User: How can an antibody grip a surface that mixes long, charged side chains with glycines and small hydrophobic patches? The target is subunit B of aspartyl/glutamyl-tRNA(Asn/Gln) amidotransferase, from a metagenome, and the binder is an Fv.

Target: MWSTGKDAEAIVKEKGMVQISDASEITGIIDKVIADNPQSVADFKAGKEKAIGFLVGQIMKQTKGRANPEMVNKLLRERL

Starting heavy (HC) and light (LC) chains: VH: EVQLVESGGGLVQPGGSLRLSCAASGFTISDYWMHWVRQAPGKGLEWVARIDAEVGFTNYADSVKGRFTISADTSKNTAYLQMNSLRAEDTAVYYCARPITSEPGGPLLYWGQGTLVTVSS VL: DIQMTQSPSSLSASVGDRVTITCRASQDVIIFLAWYQQKPGKAPKLLIYSADDLQSGVPSRFSGSGSGTDFTLTISSLQPEDFATYYCQQTFSFTYTFGQGTKVEIK

Structure prediction before any mutation:
Amino acid sequence: MWSTGKDAEAIVKEKGMVQISDASEITGIIDKVIADNPQSVADFKAGKEKAIGFLVGQIMKQTKGRANPEMVNKLLRERL
Amino acid sequence: EVQLVESGGGLVQPGGSLRLSCAASGFTISDYWMHWVRQAPGKGLEWVARIDAEVGFTNYADSVKGRFTISADTSKNTAYLQMNSLRAEDTAVYYCARPITSEPGGPLLYWGQGTLVTVSS
Amino acid sequence: DIQMTQSPSSLSASVGDRVTITCRASQDVIIFLAWYQQKPGKAPKLLIYSADDLQSGVPSRFSGSGSGTDFTLTISSLQPEDFATYYCQQTFSFTYTFGQGTKVEIK
Repeated sequence: MWSTGKDAEAIVKEKGMVQISDASEITGIIDKVIADNPQSVADFKAGKEKAIGFLVGQIMKQTKGRANPEMVNKLLRERL
Repeated sequence: EVQLVESGGGLVQPGGSLRLSCAASGFTISDYWMHWVRQAPGKGLEWVARIDAEVGFTNYADSVKGRFTISADTSKNTAYLQMNSLRAEDTAVYYCARPITSEPGGPLLYWGQGTLVTVSS
Repeated sequence: DIQMTQSPSSLSASVGDRVTITCRASQDVIIFLAWYQQKPGKAPKLLIYSADDLQSGVPSRFSGSGSGTDFTLTISSLQPEDFATYYCQQTFSFTYTFGQGTKVEIK
């Protein structure tokens, strides 16, 4: 797959070299992580603070570490 | 067995350049962020740089930004640190390290033996 | 960059003592905090990750606590092999800054 076409290679290079700062793109990922991890959400709401670290970790994983972690933490807490 | 072996250290004059290599075995570097950490003689640990070896996203400590370049060659399973405009304060043992998992934000579990860089007139 | 400040810079203790080392981050790092042990001439060894998770093979006398900006490493009963330098590291931001280290010496 990645060995074909210049467009695919350019897209990978562009995404890999750019920090994500667009809140709307990050909030889409945040909502998916919340929906995909109901037990961690329940744990956080029950006072298990470590659960938000897991959720932040999942969001950072899906953004390949390119999302601003301070923004991720802020937006995640707003949406929980 | 995970192993990291650094090489390329040595004596260099201020303003000079040097390239360090980190040969990895026991895992595929394109699955992980690869890091460089340095330690000046008798001093503490200083994080230097990291690279996502799959896509090439990099981050640098302010102390080396613009002078050092981290890179990876996935076909050789090797990470590199190109050090330019070297200064006396860059004298250190340079370690490469791999996080516990492929996820970003992970702690550094596997370390090489280190390679000494001495920047001296 | 997030600054990590360890206290104390050094301490003297006897075998059997309870040792406490603190680490303060200049901003919220949630639980993304690791602790390392380093002995002279060797690479650092991971002890604790995610603030309080004990790495495999690390003795249970080591424990971590804290979240946000204030973190603690505790050695419940110091052993001869625990005389070393300890470092905290935040793994939250894009730059993985270390504390300056705490040297634990024989009293």

Reply: It has to accommodate the charges while fitting closely against helices and loops. All structures and binding outcomes here are computed predictions, not measurements. Numbering is sequential along each chain; residues marked HC or LC are the binder's, and the rest are the target's.

User: LC Phe94, in CDR3, rests on target Gln19, Ala67, Asn68 and Pro69. Would LC Phe94Leu make a stronger or weaker candidate?

Reply: Neither; predicted binding seems equivalent. Leucine keeps only Pro69, suggesting that the ring's wider reach is dispensable. The starting design remains the parent sequence.

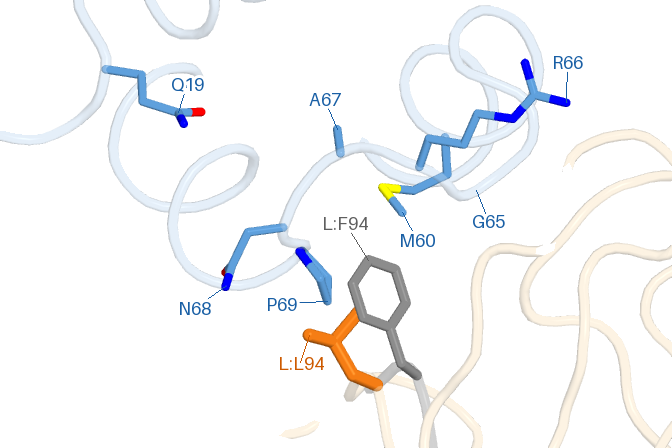
LC Phe94Leu near target Gln19 and Pro69, with the old side chain gray, the new one orange and target residues blue. Here and below, any dashes link polar atoms that lie close in one sampled model; a bond that most other predictions lack is treated as absent in the text.

User: HC Arg50 grazes target Gly65, and LC Ile30 sits against Val56 and Asn73. True or false: HC Arg50Pro with LC Ile30Val weakens binding.

Reply: True, predicted binding is far weaker. Proline makes no stable contact, valine only skims Ile52, Gly53 and Asn73, and the pose shifts, breaking HC Glu54's salt bridge to Lys64. Proline may distort its strand, or valine may be too short.

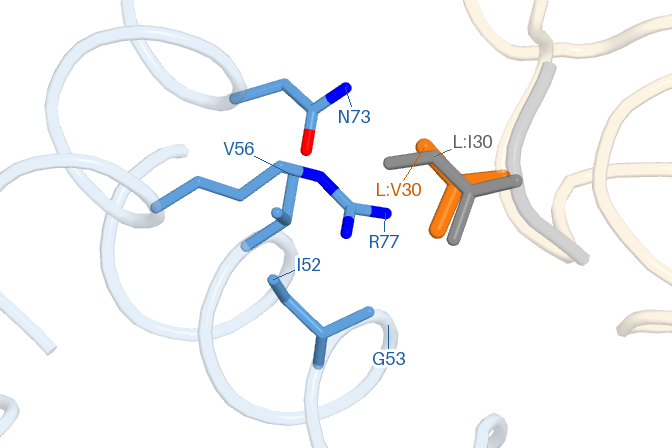
LC Ile30Val near target Ile52, Gly53, Val56 and Asn73.

User: HC Trp33 brushes target Lys64 and Gly65, while HC Phe57 lies against Arg66. How does HC Trp33Asn with HC Phe57Ser alter recognition?

Reply: Modelled recognition worsens greatly. Neither new residue holds the target, the binder shifts, and the Lys64 salt bridge goes. Small polar groups probably cannot replace the rings' broad surfaces, though their separate effects are unknown.

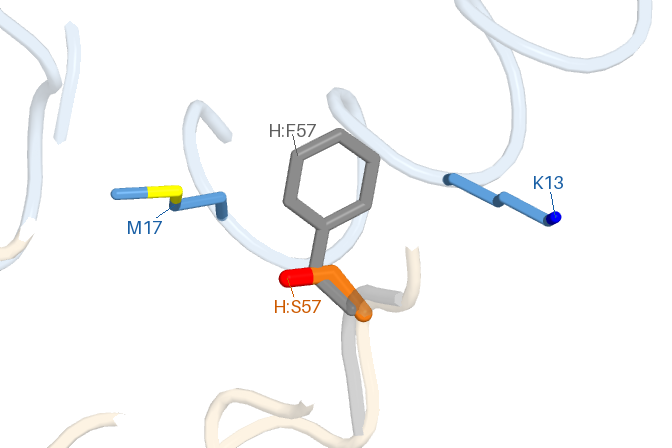
HC Phe57Ser near target Lys13 and Met17, with the old binder overlaid on the new pose.

User: LC Phe92 covers target Pro69 and Glu70. Is LC Phe92Val stronger or weaker?

Reply: Weaker, the prediction suggests. Valine retains Pro69 but loses Glu70. A ring can lie across both proline and glutamate's methylenes, a span probably beyond valine.

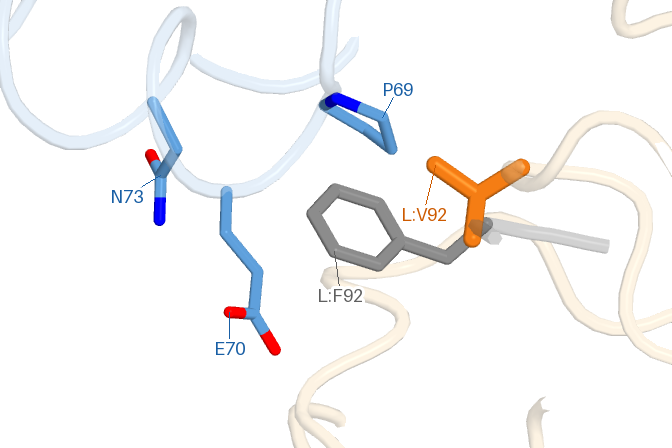
LC Phe92Val beside target Pro69, Glu70 and Asn73.

User: LC Ile30, in CDR1, contacts target Val56 and Asn73. True or false: LC Ile30Tyr weakens binding.

Reply: True, it is predicted to be much weaker. Tyrosine settles on Gly53 instead, and HC Pro104 loses Met60 and Gly65, despite new heavy-chain hydrogen bonds to the target backbone. The ring seems to fit poorly here, disturbing distant packing.

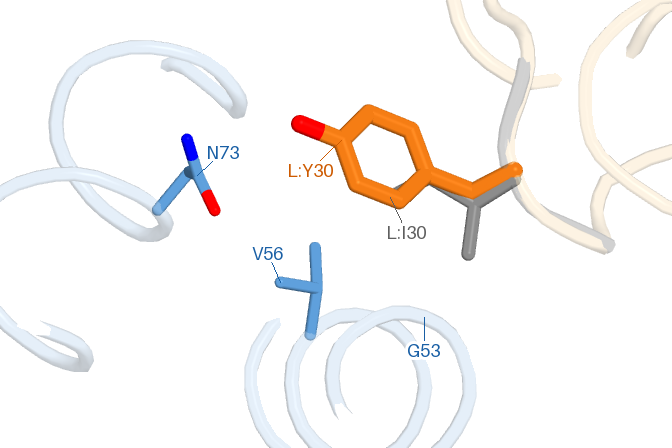
LC Ile30Tyr near target Gly53, Val56 and Asn73, with the old binder overlaid on the new pose.

User: HC Phe57, in CDR2, leans on target Arg66. How does HC Phe57Trp alter recognition?

Reply: Predicted recognition is essentially unchanged, so the parent sequence stays. Tryptophan keeps Arg66 and adds Met17 and Gln19. There appears to be room for a larger ring, but extra contact alone brings no evident benefit.

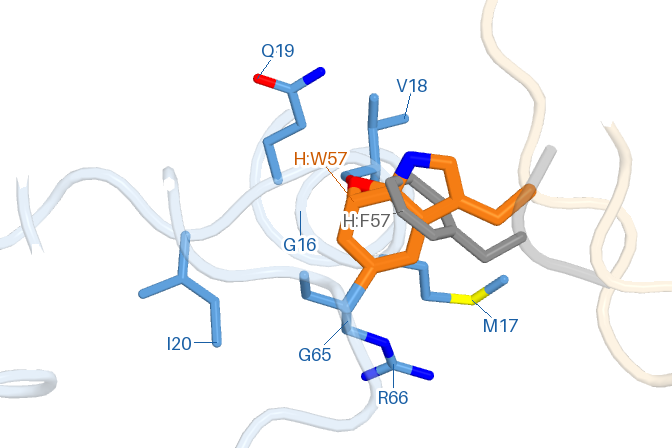
HC Phe57Trp beside target Met17, Gln19 and Arg66.

User: HC Val55 has no stable contact, and LC Phe92 spans target Pro69 and Glu70. Is HC Val55Leu with LC Phe92Val stronger or weaker?

Reply: Far weaker, by prediction. Leucine reaches Arg66, while the new valine keeps only Pro69. The drop exceeds that of LC Phe92Val alone, hinting that leucine adds a cost its contacts don't explain.

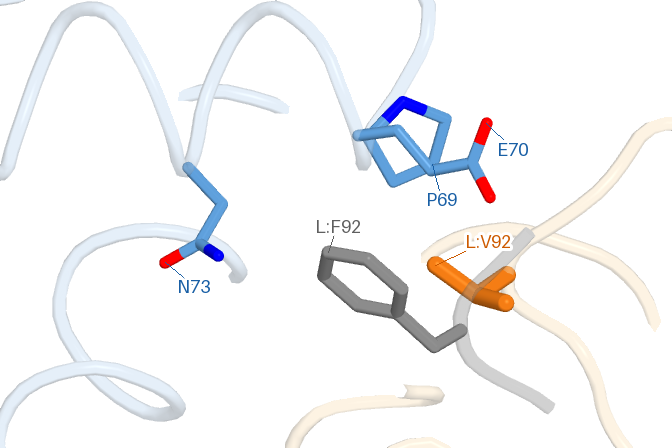
LC Phe92Val near target Pro69, Glu70 and Asn73.

User: HC Asp52 grazes target Lys64, and HC Phe57 meets Arg66. True or false: HC Asp52Asn with HC Phe57Tyr weakens binding.

Reply: False, predicted binding strengthens, and this becomes the parent sequence. Asparagine still grazes Lys64, tyrosine spreads over Met17, Val18, Gln19 and Arg66, and HC Trp33 settles onto Gly65. A hydroxyl-bearing ring may suit this partly polar patch, but removing the aspartate's charge could matter too.

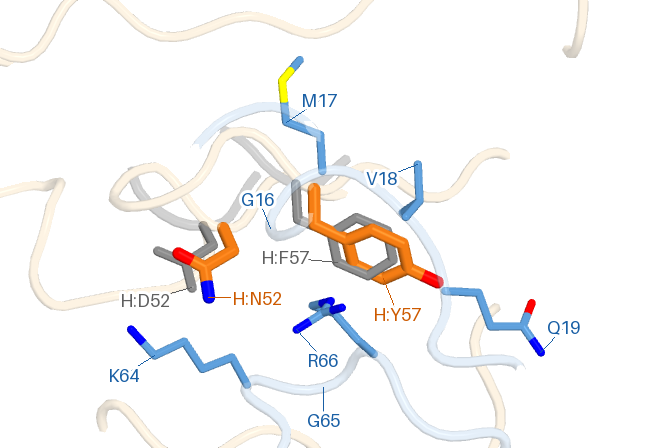
HC Phe57Tyr and HC Asp52Asn near target Met17, Val18, Gln19, Lys64 and Arg66.

User: HC Val55 now touches target Gly16, and LC Phe92 still covers Pro69 and Glu70. How does HC Val55Phe with LC Phe92Ala alter recognition?

Reply: Predicted recognition worsens sharply. The binder cannot be placed reliably, so new contacts are unknown. Losing the light-chain ring plausibly hurts, as it did before, and the added heavy-chain ring may crowd its surroundings.

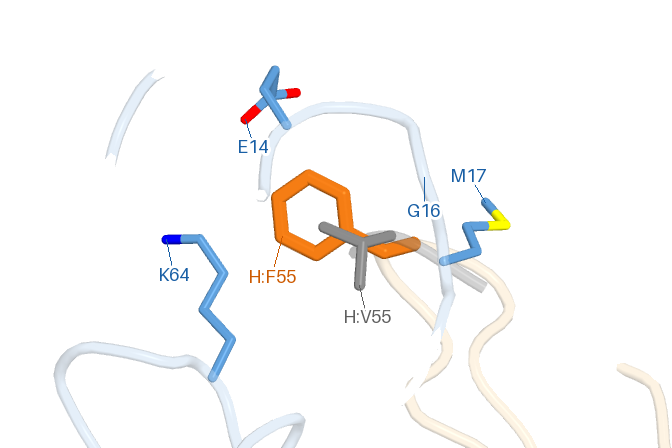
HC Val55Phe near target Glu14, Gly16, Met17 and Lys64.

User: HC Pro104, in CDR3, nestles against target Met60, Lys61 and Gly65; LC Ser50 brushes target Lys50. Is HC Pro104Gln with LC Ser50Asp stronger or weaker?

Reply: Weaker, it seems from the prediction. Glutamine only skims Gly57, aspartate forms no lasting contact, and HC Glu103 loses its salt bridge to Lys61. Proline probably provides both compact packing and loop rigidity, though either edit could be responsible.

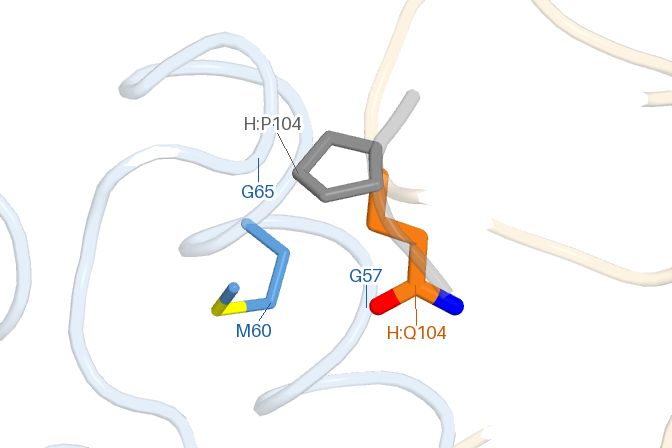
HC Pro104Gln near target Gly57, Met60 and Gly65, with the old binder overlaid on the new pose.

User: HC Val55 rests on target Gly16. True or false: HC Val55Ile weakens binding.

Reply: False, it is predicted to bind more strongly and becomes the parent sequence. Isoleucine keeps Gly16 and adds Lys64 and Arg66, whose hydrocarbon stems offer packing surface. It extends valine while keeping the branch near the backbone, which may be what suits this spot. Leucine and phenylalanine lack that branch, though both came with other edits.

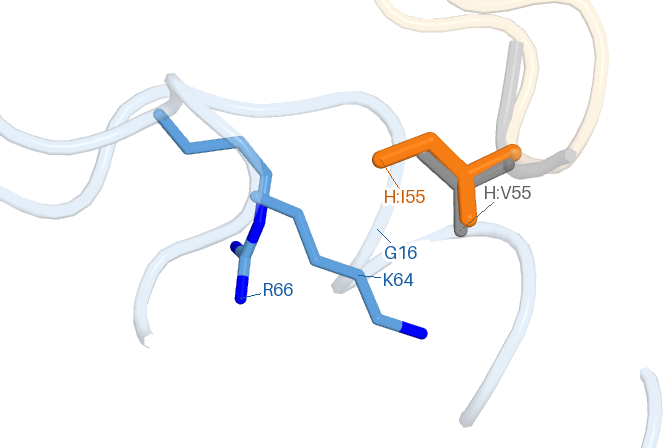
HC Val55Ile among target Gly16, Lys64 and Arg66.

User: HC Leu109, in CDR3, has no persistent target contact. How does HC Leu109Ala alter recognition?

Reply: Modelled recognition is about the same, and the edit is not kept. Alanine makes no contact either, so this position probably contributes little to the interface.

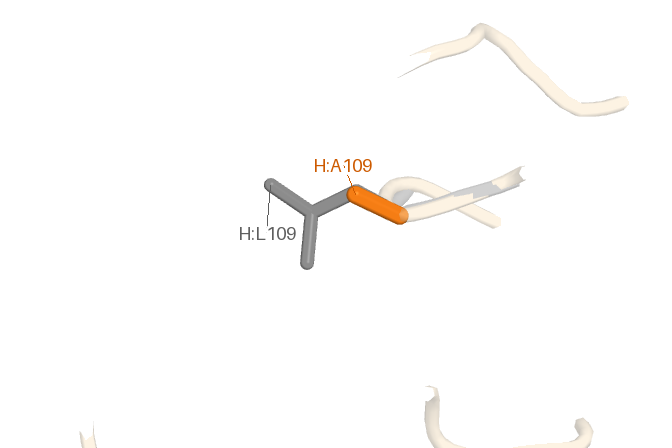
HC Leu109Ala, with no target residue close enough to be drawn.

User: HC Gly105 has no stable contact, and LC Ile31 touches target Gly53. Is HC Gly105Gln with LC Ile31Val stronger or weaker?

Reply: Stronger, by prediction, and both edits enter the parent sequence. Glutamine reaches Met60, valine rests on target Lys50, and HC Asn52 gains a hydrogen bond to the Lys64 backbone, although HC Glu103 stops packing against Lys61. Filling space beside Met60 may help, but neither edit is isolated.

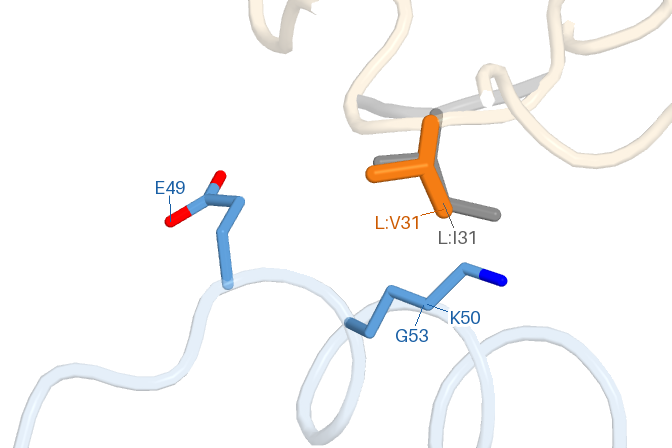
LC Ile31Val near target Glu49, Lys50 and Gly53.

User: LC Gln27 hydrogen-bonds to target Glu70. True or false: LC Gln27Gly weakens binding.

Reply: False; predicted binding barely shifts, and the parent sequence stands. Glycine loses the bond, while LC Asp28 gains one to Asn73. That may compensate, or the original bond may be worth little when water competes for it.

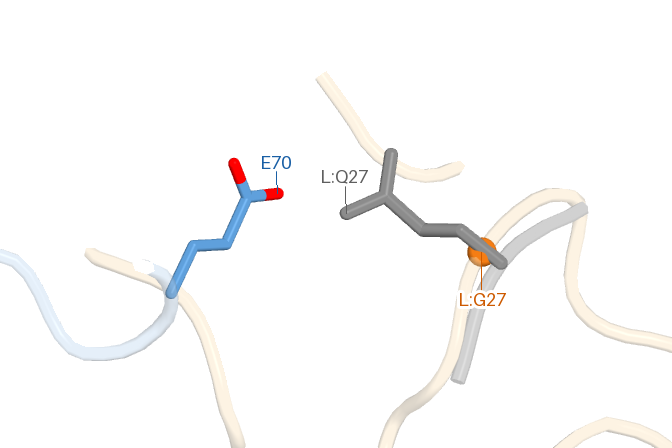
LC Gln27Gly beside target Glu70.

User: LC Phe32 lies on target Gly53 and Val56, while LC Phe94 contacts Gln19 and Arg66 through Pro69. How does LC Phe32Glu with LC Phe94Tyr alter recognition?

Reply: Predicted recognition worsens. Glutamate only grazes Gly53, tyrosine just brushes Gln19 and Pro69, and HC Ile55 loses Gly16. Putting a charge against a nonpolar helix face is a likely cost, though tyrosine may contribute.

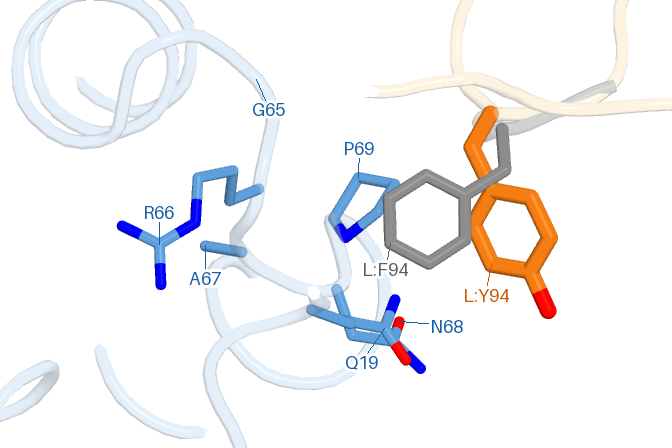
LC Phe94Tyr near target Gln19, Arg66, Ala67, Asn68 and Pro69.

User: Which design comes out best?

Reply: The one carrying HC Asp52Asn, HC Val55Ile, HC Phe57Tyr, HC Gly105Gln and LC Ile31Val. It is predicted to bind far better than the start, with a confidently modelled interface.

Final sequences: VH: EVQLVESGGGLVQPGGSLRLSCAASGFTISDYWMHWVRQAPGKGLEWVARINAEIGYTNYADSVKGRFTISADTSKNTAYLQMNSLRAEDTAVYYCARPITSEPQGPLLYWGQGTLVTVSS VL: DIQMTQSPSSLSASVGDRVTITCRASQDVIVFLAWYQQKPGKAPKLLIYSADDLQSGVPSRFSGSGSGTDFTLTISSLQPEDFATYYCQQTFSFTYTFGQGTKVEIK

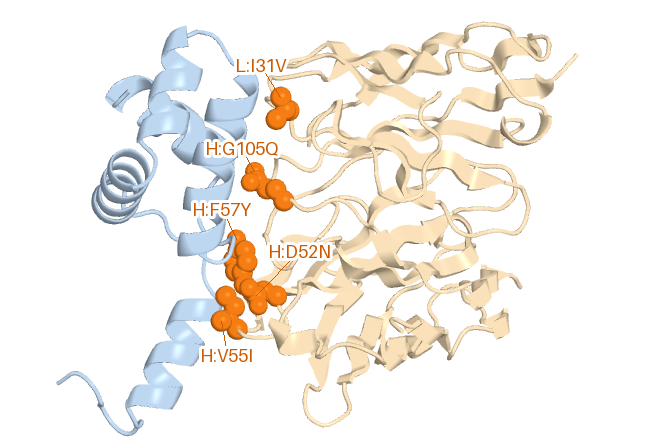
The final complex, with the target pale blue, the binder pale orange and side chains that differ from the start as orange spheres.

User: What does this target want from a binder?

Reply: The predictions favor close, shape-matched packing flanked by complementary charges. Single edits support LC Phe92 across Pro69 and Glu70, LC Ile30 near Asn73, and HC Ile55 among Gly16, Lys64 and Arg66.

Paired edits point less firmly to HC Tyr57 over Met17 through Gln19 and Arg66, HC Trp33 on Gly65, and LC Phe32 on Gly53 and Val56. They also favor compact HC Pro104 and longer HC Gln105 at Met60, HC Asn52 at the Lys64 backbone, and LC Val31 at Lys50. The final model pairs HC Glu54 with Lys64, and LC Asp52 and LC Asp53 with Lys50, though no edit tests these salt bridges directly.

LC Gln27, LC Phe94 and HC Leu109 each tolerate a smaller residue. The predictions argue against shrinking LC Phe92 or putting a bulky ring in place of LC Ile30 and, more tentatively, against replacing HC Pro104 or trading interface rings for small polar or charged side chains.